Designing an antibody Fv against a KTSC domain-containing protein

The surface this antibody covers on its target, a KTSC domain-containing protein from Pseudomonadota, includes a helical stretch rich in glutamate. Next to it, loops present a phenylalanine, an alanine and an asparagine, while neighbouring strands and another helical stretch mix arginines with hydrophobic side chains.

Target sequence: MDMKRIHSGRLRAIGYDARGRQLQVELDDGTVLLYANVGDEIWRRFSSSGSAWSYYRDNIEEEFAARRITGGNADEPKKNPLDDLWQKP

Starting Fv: VH: QVQLVQSGAEVKKPGASVKVSCKASGYTFTSHSIHWVRQAPGQGLEWMGYIITLDGYASYHQNFKDRVTMTRDTSISTAYMELSRLRSDDTAVYYCARTDKRLRGALAFAIWGQGTTVTVSS VL: DIVMSQSPSSLSASVGDRVTITCKSSQSIYDDIYNRNRLAWYQQKPGKSPKLLIYWASTRASGVPDRFSGSGSGTDFTLTISSLQPEDFATYYCQQSLSGTTFGQGTKLEIK

The two are predicted to dock like this:
């Protein structure tokens, strides 16, 4: 997943995989979080926001389950235990 | 005032379908997902799935995924849940529900519709 | 699914009593991203929608009286009502949201 470097609040990088509906964020402490089921329109609004940190807290953190990415393979996130709830129809 | 108002009670025969509506007011409809939860008589609460109102993407609990369709119409701020091939054990009150931004990702339901009673009887 | 088991199924109490209701999950519901347990409590009166009381195991929702409190961690959780009021007679449900959403079967609190 291609990551765009940013600097907004705690956000330091953001990336999106439209096929997988996956949003990835990197925080200022090096934590990498993956959000499942995120659509193109949320990504467009998030990535073009003049205040990405505020958008993230209000629209992503509150609506989508996060999974921490661990290990030496940050580009291949492990399945979040909550993903089974958010299955596609 | 944030409010979810549901359609009226339905009586159906086994094998039929039911479509319940949930009209939102008092907030930007596309800023929050709508979840559906049902409650059979004298029983507990059962989560069915949700729809992302911004883009229409829906995700269903495994028990319902073959029979449920969730949709929305953003022009009238309304979400819909349709359950097909009804059985007598689908008799329940069906709720729409929403989280709240102030819950900080807790995925708990602060806002509920009034419920729609669906009775399935032969 | 994570199974949520409540006890007791029902209890009778008088106005002014202290009441505890327990909820046990079949596995830990601790979320290591938020460092909190994904447990909520709801109150439901007959013919009414559920009302959120507690989220994140111990945080009261807005407008909920301070006589309601939640505690516990991992798999064992309690809802405590410190001094029952007439309006507190209802059915109470716990909910986990770590892996999907699962509700307990409910605890009916009746007037003695």
């Amino acid at each position: 997943m291609d990551m765009k470097r940013i600097h907004s609040g705690r956000l330091r990088a953001i990336g999106y995989d439209a096929r997988g509906r996956q949003l990835q964020v990197e925080l200022d402490d090096g934590t990498v979080l993956l959000y499942a089921n995120v659509g193109d329109e949320i990504w467009r609004r998030f990535s073009s926001s003049g205040s990405a940190w505020s958008y993230y807290r209000d629209n992503i953190e509150e609506e989508f389950a996060a999974r921490r990415i661990t290990g030496g393979n940050a580009d291949e996130p492990k399945k979040n235990p909550l993903d089974d709830l958010w299955q596609k129809p | 005032q944030v409010q979810l108002v549901q359609s009226g009670a339905e009586v159906k025969k086994p094998g039929a379908s039911v479509k319940v509506s949930c009209k939102a007011s008092g907030y930007t409809f596309t800023s929050h997902s709508i979840h559906w939860v049902r409650q059979a008589p004298g029983q507990g609460l059962e989560w069915m799935g949700y729809i992302i109102t911004l883009d229409g993407y829906a995700s269903y609990h495994q028990n319902f995924k073959d029979r449920v369709t969730m949709t929305r119409d953003t022009s009238i701020s309304t979400a819909y849940m349709e359950l097909s091939r009804l059985r007598s054990d689908d008799t329940a009150v069906y709720y729409c529900a929403r989280t709240d931004k102030r819950l900080r990702g807790a995925l708990a339901f602060a806002i509920w519709g009034q419920g729609t009673t669906v009775t399935v009887s032969s | 699914d994570i199974v949520m088991s409540q006890s007791p199924s029902s209890l009778s109490a008088s106005v002014g009593d202290r009441v505890t209701i327990t909820c046990k999950s079949s596995q830990s519901i601790y979320d290591d991203i938020y460092n909190r347990n994904r447990l909520a409590w709801y109150q439901q009166k007959p013919g009414k929608s559920p009302k959120l009381l507690i989220y994140w195991a111990s945080t009261r929702a807005s407008g909920v009286p301070d006589r309601f409190s939640g505690s516990g961690s991992g798999t064992d959780f309690t809802l405590t009502i410190s001094s029952l009021q007439p309006e507190d007679f209802a059915t109470y449900y716990c909910q986990q949201s770590l892996s999907g959403t699962t509700f307990g079967q409910g605890t009916k609190l009746e007037i003695k």

Residues are numbered sequentially along each chain, not by an antibody scheme. Every structure and outcome here is computed, not measured.

At the start, heavy-chain H32, S33 and T99 all hydrogen bond to target E63. CDR-H2 covers the region around target R21 and N37, and CDR-L1 rests on the target's strands and E61. Each variant is built on the current lead and compared with it.

1. For the variant with heavy-chain K101R/R104G and light-chain D32S/Y34H, predicted affinity declines. The changes remove a positive charge near target R57, but also replace side chains lying against target E61 and E62. The variant cannot be placed reliably on the target, so the cause is unclear. The starting design remains the current lead.

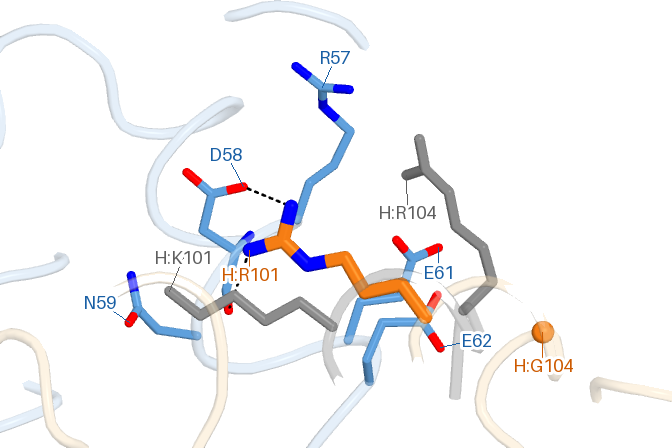
Heavy-chain K101R/R104G near target R57, E61 and E62, with old side chains in gray, new ones in orange and target residues in blue. Throughout, dashed lines are the polar contacts of just the one model drawn; some don't hold up in repeat predictions, and the text doesn't count them.

2. The heavy-chain S33F variant is predicted to gain a great deal of affinity. This CDR-H1 position gives up its side-chain hydrogen bond to target E63, keeps its backbone one, and now lays a ring against target E63 and F64. The binder shifts, and heavy-chain H32 also presses against that glutamate. Burying this surface is probably worth more than the serine's polar bond. This becomes the current lead.

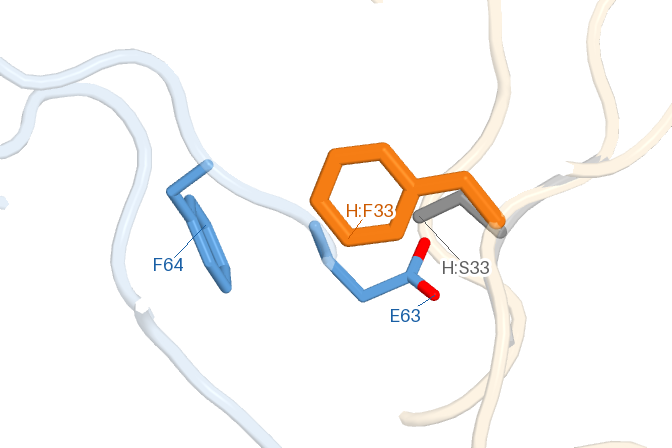
Heavy-chain S33F beside target E63 and F64, with the old binder laid onto the new pose.

3. Introduced into the binder, heavy-chain F33H and light-chain Y55R give a predicted affinity that is badly compromised. Histidine still touches target E63 and F64 and even adds a hydrogen bond, while the light-chain framework position makes no lasting contact in either form. However, the binder moves, and CDR-H3 loses contacts with target E62, E63 and A65. Either change could be responsible, and neither is kept.

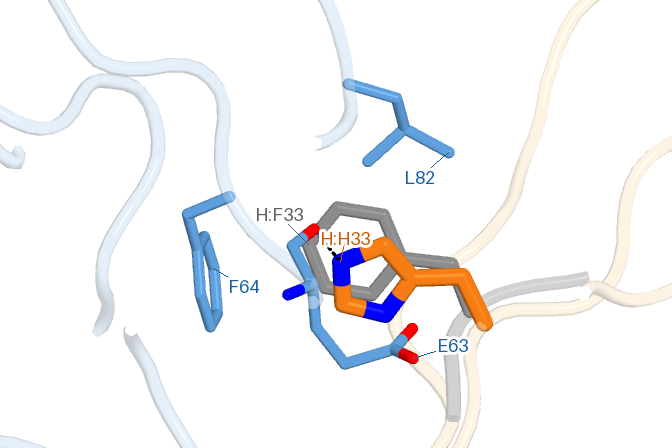
Heavy-chain F33H with target E63, F64 and L82.

4. As a result of heavy-chain L107R and light-chain S99T, predicted affinity is gained. In CDR-H3, the leucine lies against target E63 and A65, whereas the arginine meets only A65. The CDR-L3 position has no steady contact before or after. A positive charge may suit this acidic neighbourhood, but no new salt bridge appears, and the contacts do not explain the gain. Both changes join the current lead.

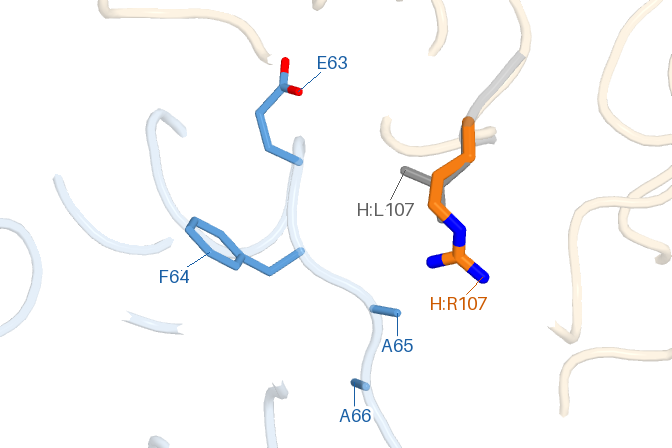
Heavy-chain L107R near target E63 to A66, with the old binder laid onto the new pose.

5. Heavy-chain D55L/G105I is expected to leave the binder holding the target far less tightly. In the current lead, D55 of CDR-H2 forms a salt bridge with target R21, and the backbone of G105 in CDR-H3 bonds to target E62. Leucine cannot pair with a charge, and isoleucine may crowd the loop, though no dependable complex emerges to show this. Both are dropped.

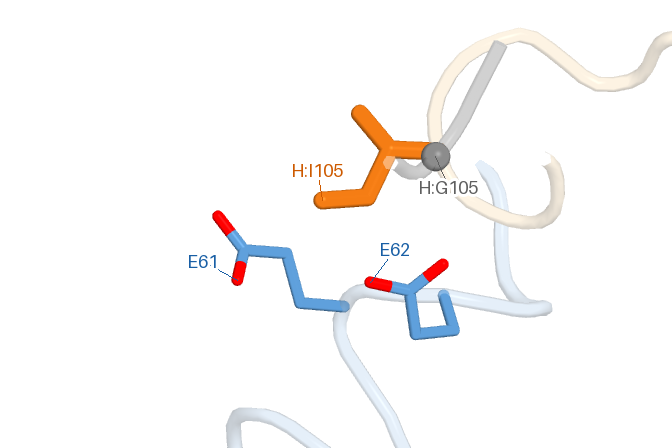
Heavy-chain G105I near target E61 and E62, with the variant laid onto the earlier design's pose.

6. For the variant with heavy-chain F33V/K101R and light-chain I33L/T99V, predicted affinity declines sharply. Valine removes the ring covering target E63 and F64, and other changes alter side chains touching target D58, L33 and A66. The missing ring is a plausible cause, but the variant's position is uncertain and four changes share the result. The current lead stands.

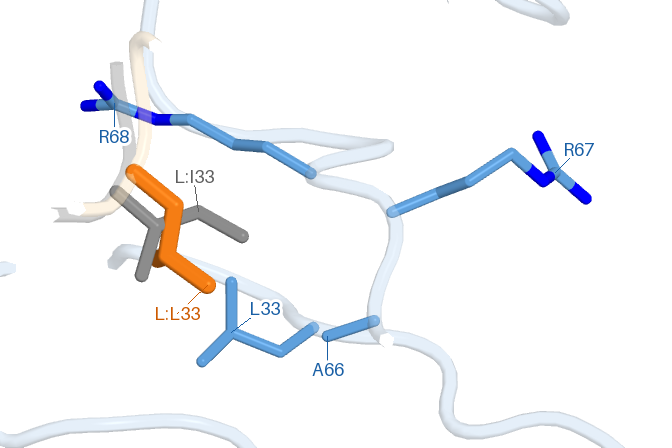
Light-chain I33L near target L33 and A66 to R68, with the variant laid onto the earlier design's pose.

7. The heavy-chain F33V/Y57M variant is predicted to lose much of its affinity. Two aromatic rings go at once: the CDR-H1 phenylalanine, and a CDR-H2 tyrosine that lies across target R21 and N37 and hydrogen bonds to the latter. Methionine offers neither a flat face nor a hydroxyl. No trustworthy binding arrangement is found, and the variant is set aside.

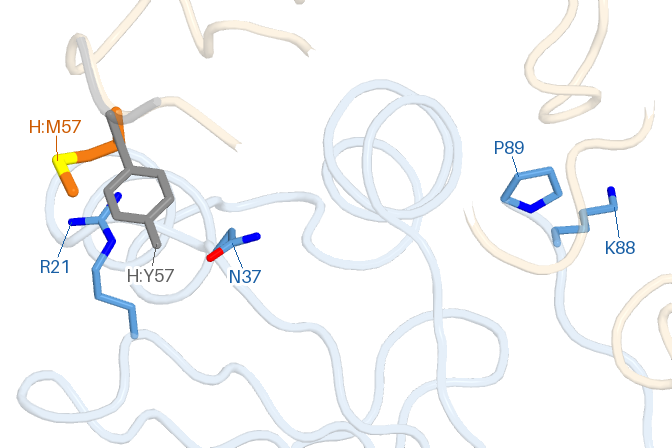
Heavy-chain Y57M with target R21 and N37.

8. Introduced into the binder, light-chain Y34R/T99W gives a computed affinity that is compromised. The CDR-L1 arginine keeps the tyrosine's contact with target E61 and bonds to its backbone, tryptophan grazes target K79, and light-chain D32 gains a backbone bond to target R68. Yet heavy-chain F33 loses its backbone bond to target E63, which may outweigh these additions. Neither change is kept.

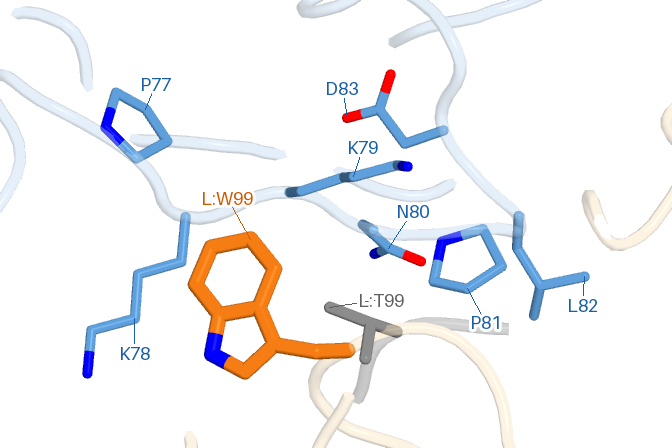
Light-chain T99W beside target P77 to D83.

9. As a result of heavy-chain G105F, a great deal of predicted affinity is lost. The new ring rests on target E61 and E62, but the glycine's backbone bond to E62 disappears, as does the one from heavy-chain F33 to target E63. Since this change comes alone, it suggests that CDR-H3 needs glycine's small size or flexibility here. The glycine stays.

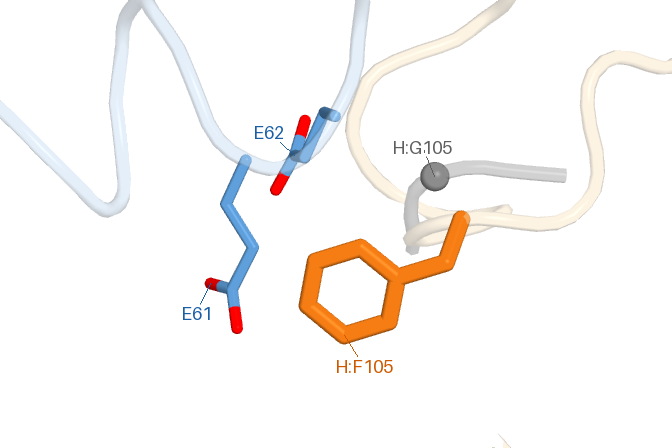
Heavy-chain G105F beside target E61 and E62.

10. Heavy-chain H32L/L54D/G105P with light-chain I33P is expected to leave binding far weaker. The changes remove a hydrogen-bond partner of target E63, put an acid where leucine meets target E41 and I42, and place prolines in two contacting loops. Any of these could hurt, and without a credible model of the complex they cannot be separated. None is carried forward.

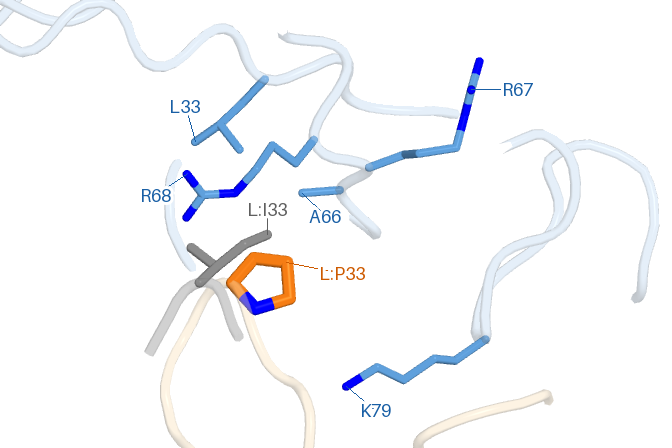
Light-chain I33P near target L33 and A66 to R68.

11. For the variant with heavy-chain K101L and light-chain Q27Y/Y34A/T99V, modelled affinity declines. The CDR-H3 leucine touches target E62 as well as D58, and the new light-chain tyrosine and valine both reach target L82. Meanwhile, alanine gives up the contact with target E61, and heavy-chain F33 again loses its backbone bond to target E63. The added contacts apparently fail to compensate, so the current lead stays.

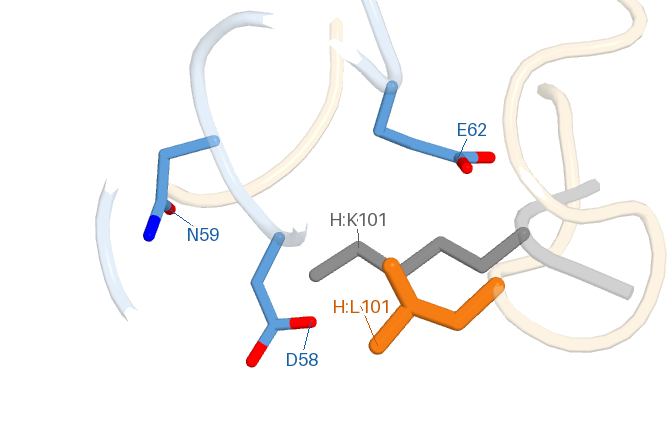
Heavy-chain K101L with target D58, N59 and E62.

12. The heavy-chain S31K/L54I/T99L/R104P variant is predicted to gain affinity. Lysine brushes target D58, N59 and E63, and isoleucine adds target R45 to the contacts with E41 and I42. Leucine trades threonine's hydrogen bond to target E63 for packing, while proline removes a positive charge near target R57. Better packing and charge matching may together outweigh the loss of hydrogen bonds from heavy-chain Y57 and G105. All four changes enter the current lead.

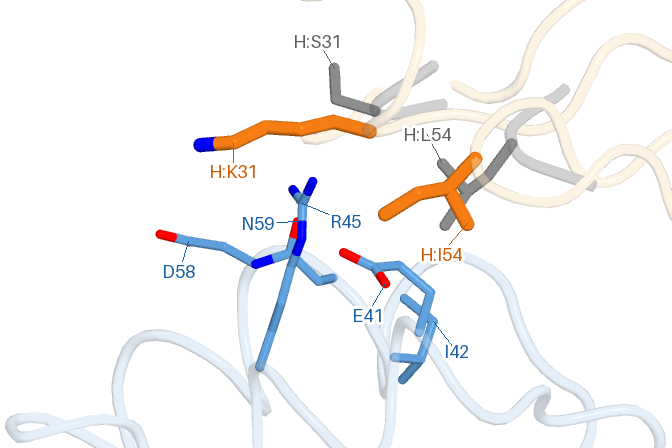
Heavy-chain S31K/L54I with target E41, I42, R45, D58 and N59.

13. Introduced into the binder, heavy-chain F33I and light-chain Y34H give a predicted affinity that is severely compromised. Isoleucine keeps phenylalanine's contacts with target E63 and F64, and heavy-chain G105 regains its bond to target E62, but histidine loses the hydrogen bond that the tyrosine now makes to target E61. That loss, or a poorer fit of the branched side chain, may be the cause. Both are discarded.

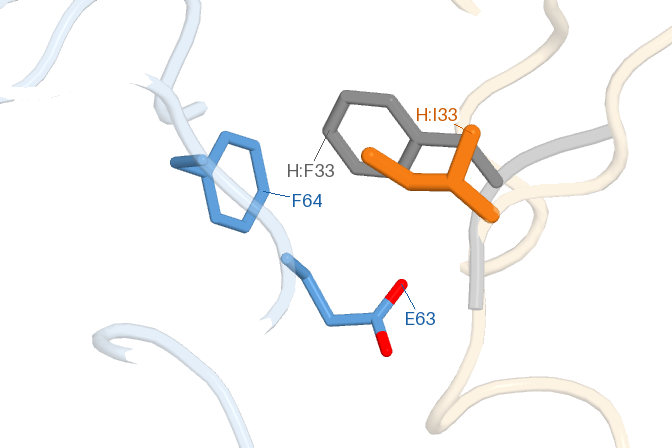
Heavy-chain F33I beside target E63 and F64.

14. As a result of light-chain S58P, predicted affinity is neither gained nor lost to any real extent. This CDR-L2 position has no lasting contact with the target as serine or proline. The binder shifts and light-chain Y34 picks up target N80 and L82, with no evident benefit. The current lead is unchanged.

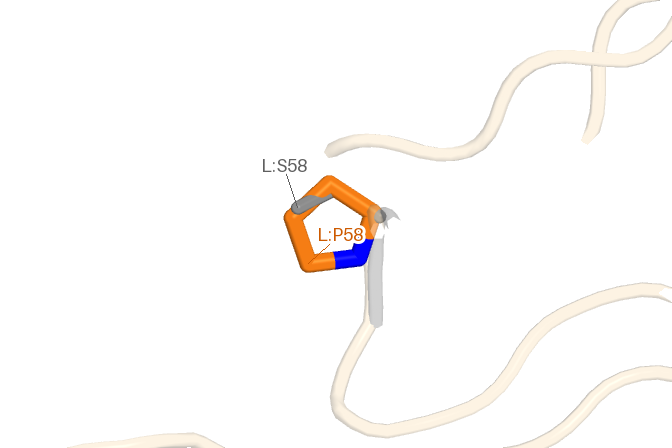
Light-chain S58P, with the old binder laid onto the new pose and no target residue close enough to draw.

15. Heavy-chain R107T with light-chain I33L is expected to leave the binder gripping the target far less tightly. The arginine rests on target A65, and the isoleucine spans target L33, A66, R67 and R68. Threonine is shorter and uncharged, and leucine branches differently, so either contact could suffer. The modelled complex is too uncertain to say which, and the current lead stands.

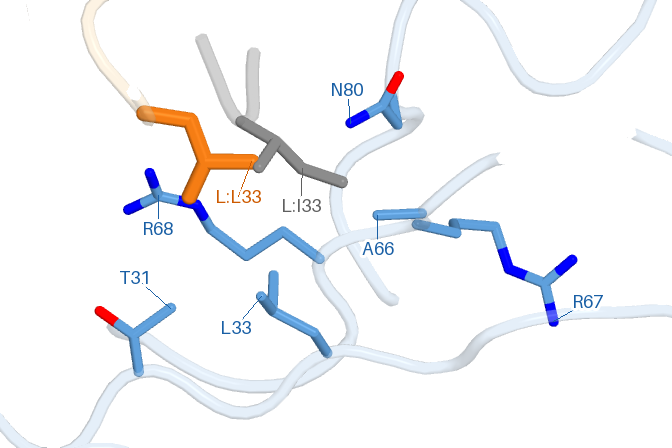
Light-chain I33L near target T31, L33 and A66 to R68.

16. For the variant with heavy-chain L99Y and light-chain Y30L, predicted affinity holds roughly steady. Where the CDR-H3 leucine sits against target E63, tyrosine only skims E62 and E63, suggesting some tolerance at this position. The CDR-L1 residue has no stable contact either way. Neither change is adopted.

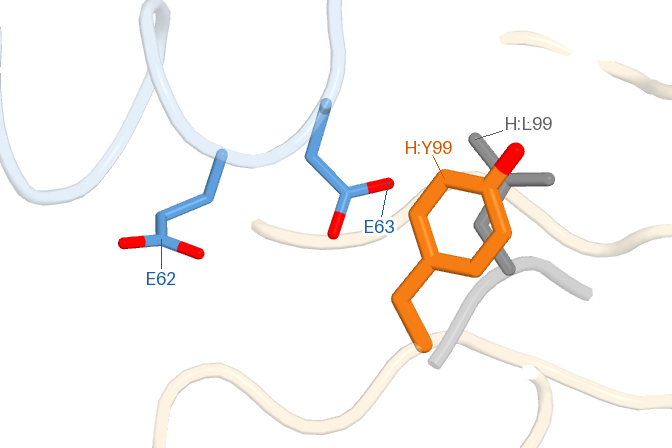
Heavy-chain L99Y beside target E62 and E63.

The best design overall is variant 12, carrying heavy-chain S31K/S33F/L54I/T99L/R104P/L107R and light-chain S99T. It is predicted to bind far better than the starting Fv, and its interface is modelled with confidence.

Final Fv: VH: QVQLVQSGAEVKKPGASVKVSCKASGYTFTKHFIHWVRQAPGQGLEWMGYIITIDGYASYHQNFKDRVTMTRDTSISTAYMELSRLRSDDTAVYYCARLDKRLPGARAFAIWGQGTTVTVSS VL: DIVMSQSPSSLSASVGDRVTITCKSSQSIYDDIYNRNRLAWYQQKPGKSPKLLIYWASTRASGVPDRFSGSGSGTDFTLTISSLQPEDFATYYCQQSLTGTTFGQGTKLEIK

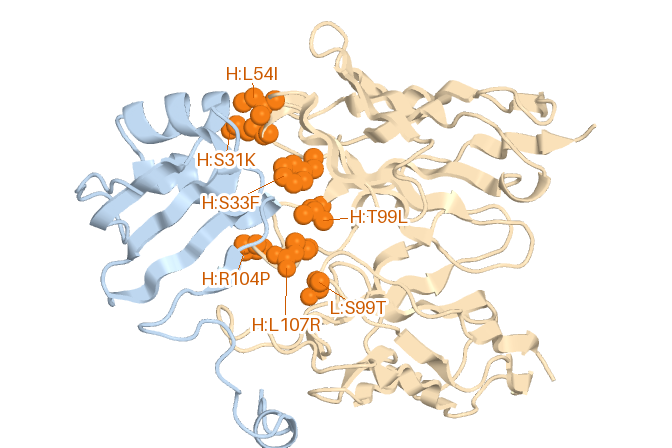
The whole final complex, with the target in pale blue, the binder in pale orange and side chains that differ from the start as orange spheres.

Above all, the predictions favor a binder that covers target E63 and F64. Phenylalanine at heavy-chain 33 does this while keeping a backbone bond to the glutamate, supported by heavy-chain H32 and L99. Around that centre, the favored design has heavy-chain D55 paired with target R21, heavy-chain Y50, I52 and Y57 around target N37, and heavy-chain R107 on target A65. Branched hydrophobic side chains at heavy-chain 54 and light-chain 33 cover helix and strand surfaces, and light-chain Y34 bonds to target E61.

The predictions argue against bulk at heavy-chain G105, and against gaining peripheral contacts at the cost of the backbone bond to target E63. Replacing heavy-chain F33 or light-chain I33 or Y34 also accompanies weaker predicted binding every time, although always alongside other changes.